# Designing a minibinder for an Activator of Hsp90 ATPase homologue domain

The target is a bacterial Activator of Hsp90 ATPase homologue 1/2-like C-terminal domain-containing protein.

Target sequence: MIEPIRLQFEVACPVDRAFEVWTDRIATWWPKDHTVSAEDGRVVVLEGRPGGRIFERRTNGLEHDWGVVTIWDPPNRLGYTWHLNRSPTDATDVEVRFVPAGSAGTRVEIEHRGWDRLGAGGEDWRDRNYGGWSTLLPHYVAAASNSG

Starting binder: MEEEIKKIEEQIKYMLGDDEEEFKKMIEFLKKISDSASYKELKKLMKKEFPNSGGIFMIQAAEEYMDLLREKNQ

Predicted structure:
């Protein structure tokens, strides 16, 4: 069994803000290159409901699905599949929890699991995704912490 | 080995919207450079040759494909 990726960090905003920045405001901080296309003007969308899509839309209207929302429990808990257009049986699962931290902050806890479902390449994909989180999350932290 | 290669090819095809022509073009390109390109060179060439599929998600799939091809040829 391949161990899940487990990450946690704090942001300087209340839980409802931390959740909103991750979800409703995903397009404001998601890096251009952290996509399928890397196209200028591409937007990222997270549809805030169970069964909602997470996808990128190109300027010509083409969409590339990344995942599907599986847990929608604002402001404390978000879950989604991460499959980049593979079958759900091959998908990995992300859970993000937003927990009050101190008087004005939020601890964000991430668990990204399901690497065994990817077969022999699962460890390589876990490593690539760990690197992906490392490059992605500083953008989220900046966005969540800056607008006070 | 062959099974893993097939799976990553299917992922690449899916990420290209099941565009058979673009898929064949991508696979031929990756096979051509698989023995010689570094990951840095791959990223550069992908952005040049496939400007609408040059994001990190596609590049990561291409990197895995190259690793599998190299492993098969050892």
């Amino acid at each position: 069994m391949i161990e899940p990726i487990r990450l946690q960090f704090e942001v300087a905003c209340p839980v409802d803000r931390a959740f909103e920045v991750w979800t409703d405001r995903i397009a404001t901080w998601w890096p251009k290159d952290h996509t399928v296309s890397a196209e200028d003007g591409r937007v990222v969308v997270l549809e805030g409901r169970p069964g909602g899509r997470i996808f990128e839309r190109r300027t010509n209207g083409l969409e590339h699905d990344w995942g599907v929302v599986t847990i929608w429990d604002p402001p404390n808990r978000l879950g989604y599949t991460w499959h980049l257009n593979r079958s759900p049986t091959d998908a990995t699962d992300v859970e993000v929890r937003f927990v009050p931290a101190g008087s004005a902050g939020t601890r964000v806890e991430i668990e990204h699991r399901g690497w065994d479902r990817l077969g022999a390449g699962g460890e390589d994909w876990r490593d690539r995704n760990y690197g992906g989180w490392s490059t992605l999350l500083p953008h989220y932290v900046a966005a969540a912490s800056n607008s006070g | 080995m062959e099974e893993e290669i097939k799976k990553i090819e299917e992922q690449i095809k899916y990420m290209l919207g099941d565009d058979e022509e673009e898929f064949k073009k991508m696979i031929e390109f990756l096979k051509k450079i698989s023995d010689s390109a570094s990951y840095k060179e791959l990223k550069k060439l992908m952005k040049k040759e496939f400007p609408n599929s040059g994001g990190i998600f596609m590049i990561q799939a291409a990197e895995e494909y190259m690793d599998l091809l190299r492993e098969k040829n050892q």

All complexes here are models, and the binding outcomes drawn from them are predicted rather than measured.

## Helix 4 and the target's D33–V36 loop

The first mutant, Q11->E/S53->M/I56->L, comes out behind the starting design in the prediction. Originally, binder Q11 in helix 1 hydrogen bonds to target R86, loop residue S53 grazes target V36 and S37, and I56 in helix 4 rests against target D33 and H34. The mutant cannot be placed reliably on the target, so the loss cannot be traced to any one replacement.

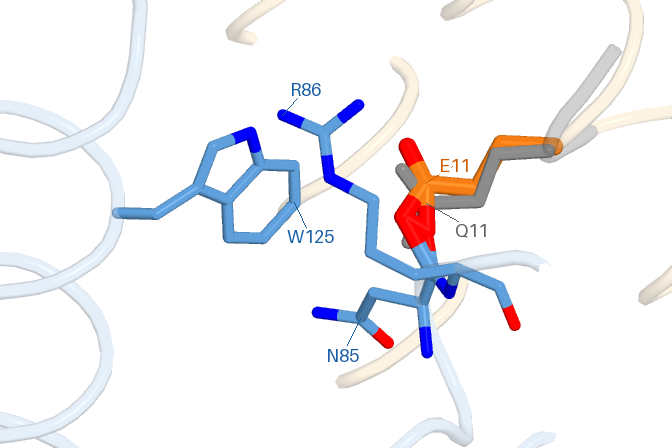
Q11->E, with the old side chain in gray, the new one in orange and target N85, R86 and W125 in blue. Here and below, any dashes link polar atoms that lie close in one sampled model; only those that persist from model to model count as bonds in the text.

With F57->S/E63->W, predicted affinity falls sharply. Binder F57 in helix 4 normally sits among target H34, T35, V36, W66, W82 and L84, while binder E63 forms a salt bridge with target R128. No dependable binding mode emerges, plausibly because serine leaves that largely hydrophobic pocket empty and tryptophan cannot supply the negative charge.

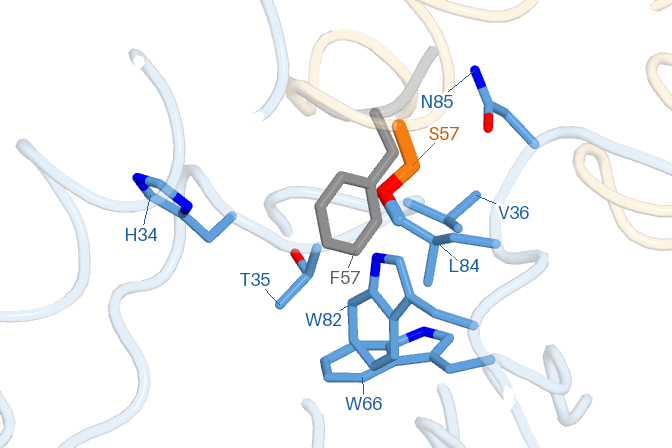
F57->S among target H34, V36, W66, W82 and L84.

G55->S/I56->Y/A61->H/D67->S also lands far behind in the prediction. Binder G55 and I56 make backbone hydrogen bonds with the target loop, the first to V36 and the second to D33 and T35. Further along helix 4, A61 brushes target W125 and D67 pairs with target R128. The new contacts are uncertain, but larger side chains may obstruct the close approach of the two backbones.

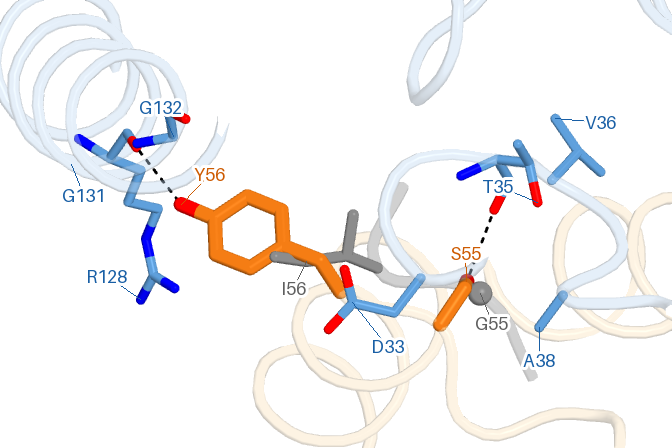
I56->Y and G55->S beside target D33, T35 and V36.

## Helix 1 and the loop before helix 4

Predicted affinity falls for K7->N/S53->R. Binder K7 in helix 1 only skims target R86, and S53 is just as loosely engaged with target V36 and S37, so the old contacts explain little. The mutant has no trustworthy placement, though repulsion between the new arginine and nearby target R58 is one possible cause.

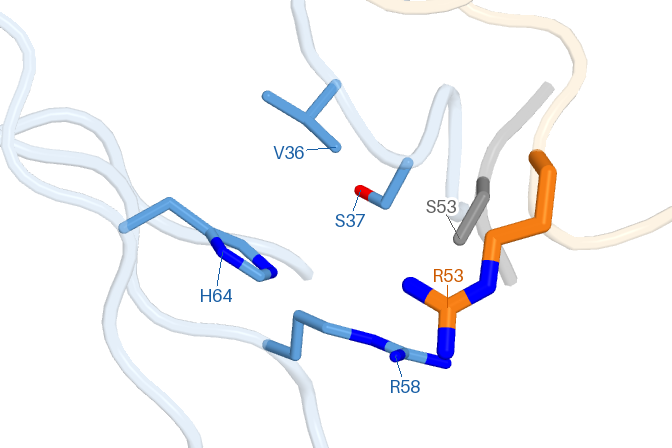
S53->R near target V36, S37, R58 and H64.

Q11->I/P51->L/I56->L/M58->L brings a large drop in predicted affinity. Isoleucine cannot keep the hydrogen bond from binder Q11 to target R86, and leucine at position 56 changes the shape presented to target D33 and H34. Binder P51 and M58 have only glancing contacts, with target S37 and with target T35 and V36 respectively, although they might support the binder's own fold. The modeled complex is too uncertain to separate these effects.

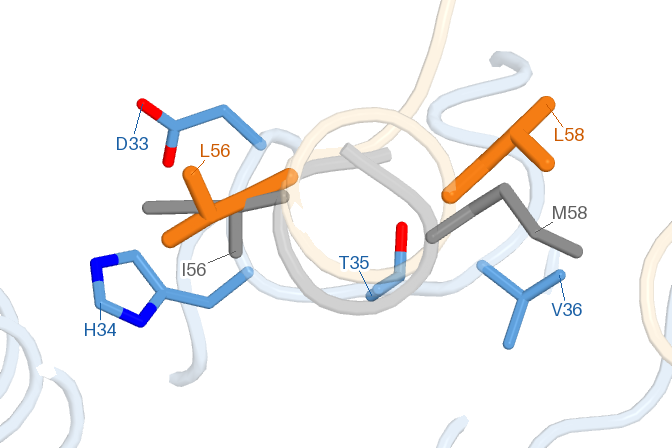
I56->L and M58->L next to target D33, H34, T35 and V36.

For I8->L/Y14->Q/Q60->D/N73->R, the prediction is about level with the starting design, which is retained. In helix 1, L8 loses isoleucine's contact with target W125, and Q14 still touches target N85 but gives up tyrosine's hydrogen bond to it and its contact with target L84. In helix 4, D60 trades a hydrogen bond to the backbone of target R128 for a salt bridge with that residue, while position 73 stays off the interface. The gains and losses may cancel.

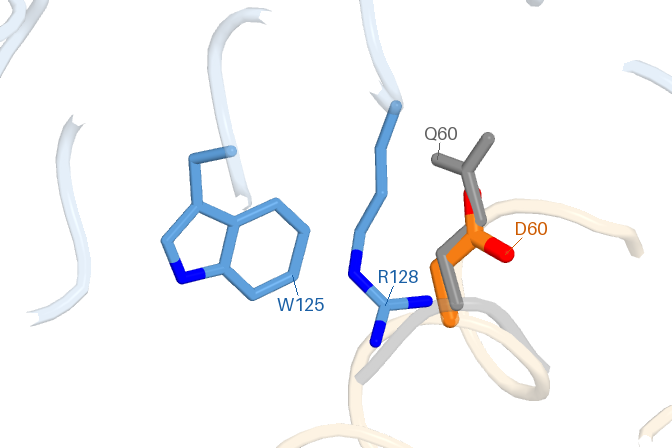
Q60->D with target W125 and R128.

N52->D/S53->N comes out ahead in the prediction and becomes the best design so far. Both binder loop positions previously made only faint contacts. Now D52 has a backbone hydrogen bond to target R58, and N53 hydrogen bonds to the same arginine. Anchoring the loop this way seems to outweigh losing the packing of binder Q11 against target R86 and the salt bridge from binder K47 to target D33. Both replacements carry forward, and neither can be credited alone.

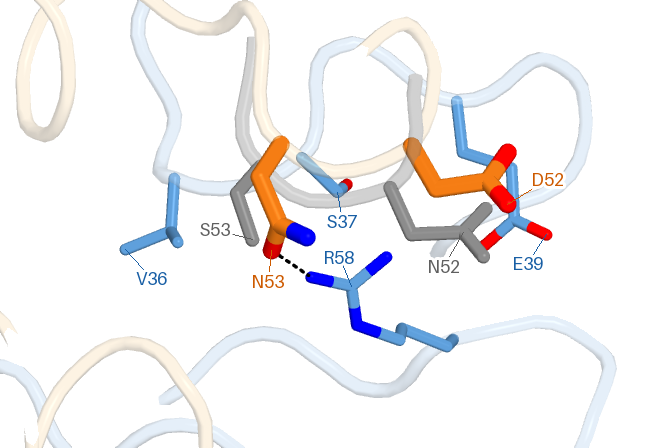
N52->D and S53->N near target S37, E39 and R58.

## The start of helix 4 and the pocket at target W66

Against this updated design, Y14->T/N53->S/G55->H/E63->Q is predicted to bind far more weakly. Threonine offers less surface than binder Y14 to target L84, N85 and R86. The mutant also removes the asparagine that bonds to target R58 and the charge that pairs with target R128, and puts a ring where binder G55 meets the backbone of target V36. Any of these could contribute, and the model settles on no clear arrangement.

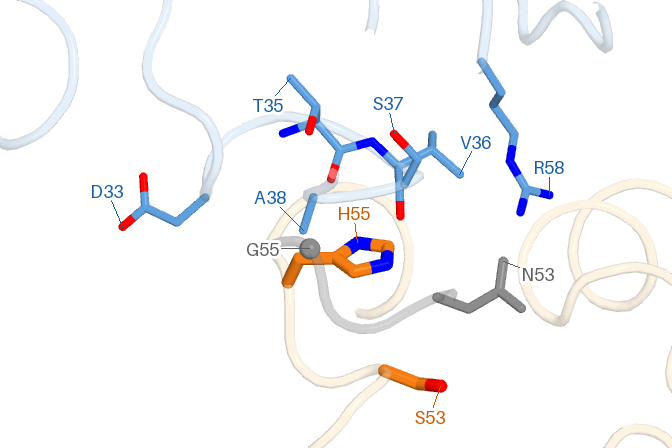
G55->H and N53->S alongside target V36, S37 and R58.

D52->H/G55->T/F57->W likewise trails by a wide margin in the prediction. It alters the binder's links to target R58, to the backbone of target V36 and to the pocket, leaving no credible docked structure. Tryptophan may be too large for the space phenylalanine fills, but a branched threonine in place of glycine could equally be responsible.

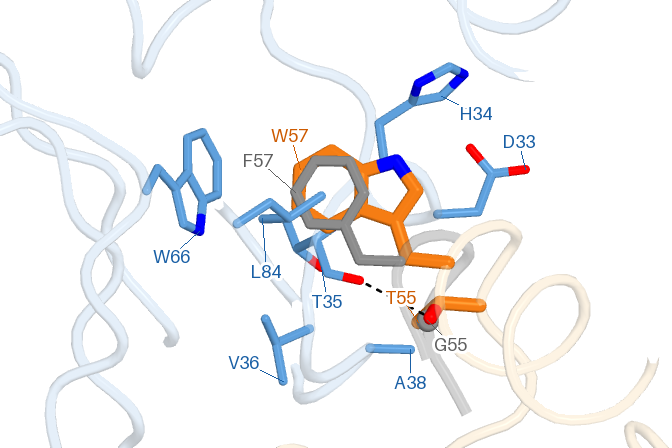
F57->W and G55->T with target H34, T35, V36, W66 and L84.

Predicted affinity falls steeply with E4->D/P51->V/F57->E. Binder E4 in helix 1 and P51 in the loop lie at the fringe, near target A120 and S37 respectively. The mutant's position is unresolved, but the likeliest problem is glutamate at position 57, since burying a charge among tryptophan, valine and leucine side chains is costly.

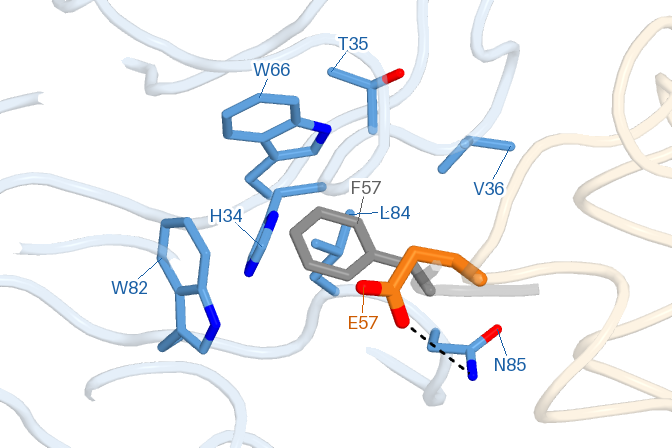
F57->E among target V36, W66, W82 and L84.

## The flanks at target L84–R86 and D124–R128

K6->E/Q11->R comes out behind in the prediction. Binder position 6 in helix 1 has no lasting target contact before or after. Where binder Q11 lay against target N85, R11 also reaches target R86, bringing two positive charges together, and binder Y14 loses its packing with target L84 and R86. These changes may cost more than is recovered elsewhere, as in the restored salt bridge from binder K47 to target D33.

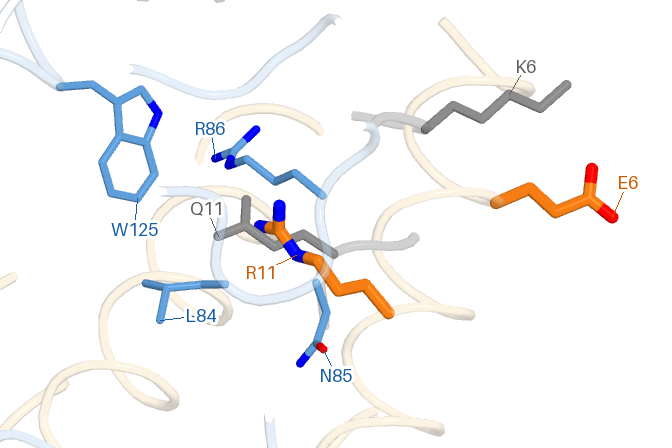
Q11->R and K6->E, shown with target L84, N85 and R86.

With D52->S/A61->L/E64->I, predicted affinity rises, and all three replacements enter the best design so far. In helix 4, L61 packs against target W125, which alanine hardly reached. Binder I64 gives up glutamate's salt bridge to target R128, but lies against both W125 and R128 and removes a negative charge near target D124. In the loop, S52 keeps the backbone bond to target R58 and adds contact with target E39. Better nonpolar cover for the tryptophan and less repulsion are plausible reasons for the gain.

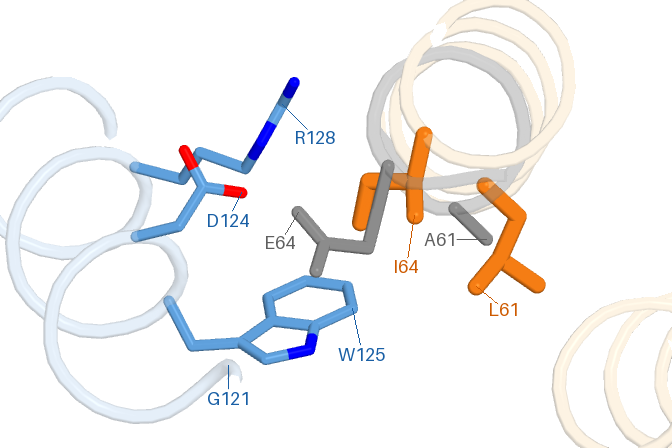
E64->I and A61->L beside target D124, W125 and R128.

## The end of helix 1 and the surface around target R58 and H64

L16->F/S52->D sends predicted affinity far down. Binder S52 had contacted target E39 and R58, whereas L16 in helix 1 had no stable target partner, and the mutant yields no reliable complex. Aspartate might repel target E39, yet it served at this position in an earlier best design. The bulkier phenylalanine may instead disturb the binder's internal packing.

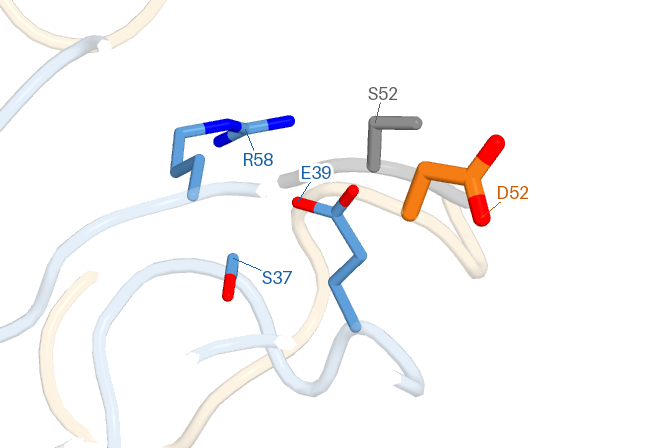
S52->D near target S37, E39 and R58.

The prediction puts Q11->N/M15->F/I64->T far behind as well. In helix 1, N11 hydrogen bonds to the backbone of target N85, and F15 keeps methionine's contacts with target V36 and L84 while adding a backbone bond to target H64. The losses lie elsewhere: the smaller binder T64 touches target W125 but no longer R128, and binder K47, S52 and G54 lose their links to target D33, E39 and S37 respectively. Together these may account for the drop.

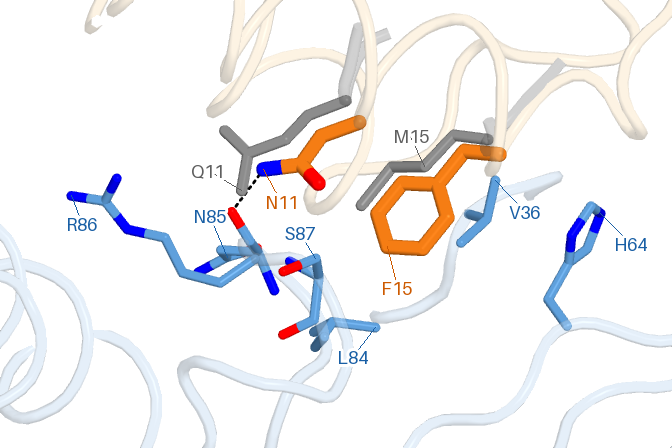
M15->F and Q11->N with target V36, H64, L84, N85 and R86.

For M15->L/F57->Q/E63->F, predicted affinity falls a long way. Binder Q57 hydrogen bonds to target H34 and W66 but no longer reaches target W82 and L84. Binder L15 also leaves target L84 while gaining contacts with target R58 and H64, and binder F63 exchanges a salt bridge for packing against target W125 and R128. Binder Y14 slips off target N85 and R86. The new contacts apparently cannot make up for a less well filled pocket and these other losses.

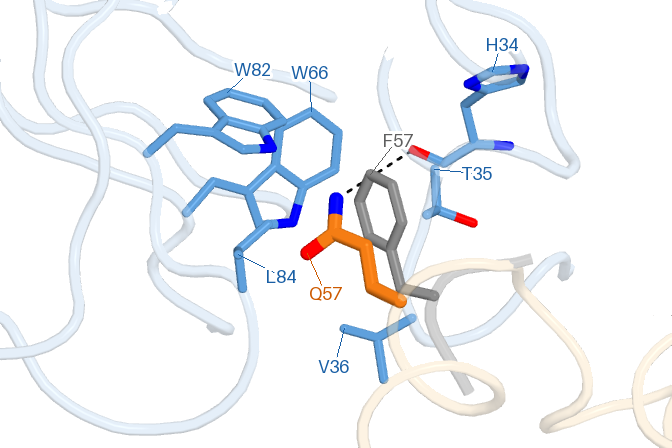
F57->Q among target H34, V36, W66, W82 and L84.

Q11->R/M15->F/G54->T/I64->R comes out ahead in the prediction, and all four replacements are kept. Binder R11 hydrogen bonds to the backbone of target L84. Binder F15 lies against target V36, H64 and L84, with backbone bonds to target R58 and H64, and neighboring Y14 gains a bond to the backbone of target D65. In the loop, T54 loses glycine's backbone bond to target S37. In helix 4, R64 packs against target W125 and D124, whose negative charge may suit it. Both R11 and F15 also appeared in mutants that fell behind, so any benefit from them probably depends on the surrounding residues.

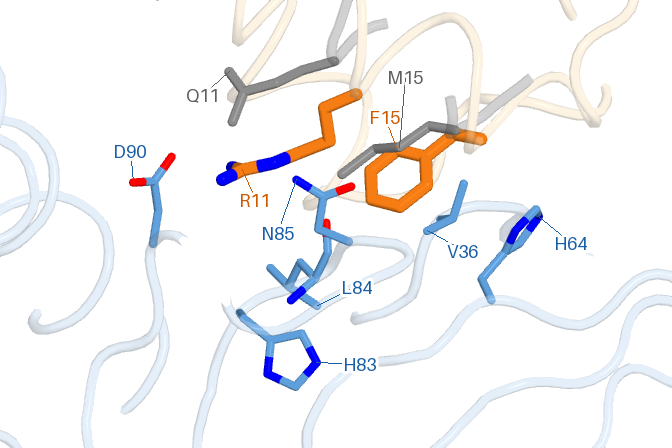
M15->F and Q11->R with target V36, H64, L84 and N85.

## The whole interface

This last mutant is the best design overall, with a predicted affinity far above that of the starting binder.

Final binder: MEEEIKKIEERIKYFLGDDEEEFKKMIEFLKKISDSASYKELKKLMKKEFPSNTGIFMIQLAERYMDLLREKNQ

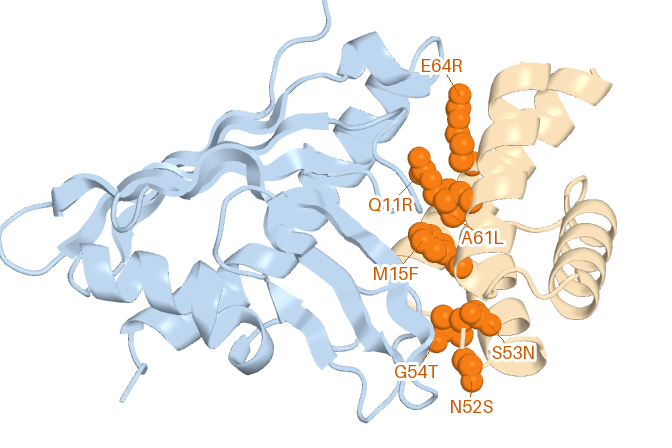
The final complex, with the target in pale blue, the binder in pale orange and side chains that differ from the start as orange spheres.

The predictions favor a binder built around G55, I56 and F57, which hydrogen bond to the backbone of the target's D33–V36 loop and place a phenyl ring against target W66, W82 and L84. Every mutant that alters this segment falls behind, though always with other replacements present. The results argue against small, polar, charged or bulkier residues at binder position 57, and against adding a side chain at 55.

Around that center, the favored binder has small polar residues at 52 and 53 to engage target R58. Helix 1 presents aromatic rings at 14 and 15 to target H64 and the L84–R86 loop, and keeps leucine at 16. Arginine at binder position 11 appears acceptable when it bonds to the backbone of target L84, and less so when it crowds target R86.

Along helix 4, the predictions favor a nonpolar leucine at 61 against target W125 and retain acidic residues at 63 and 67 for target R128. At binder position 64, the better designs carry isoleucine or arginine, which cover target W125 without placing another negative charge beside target D124.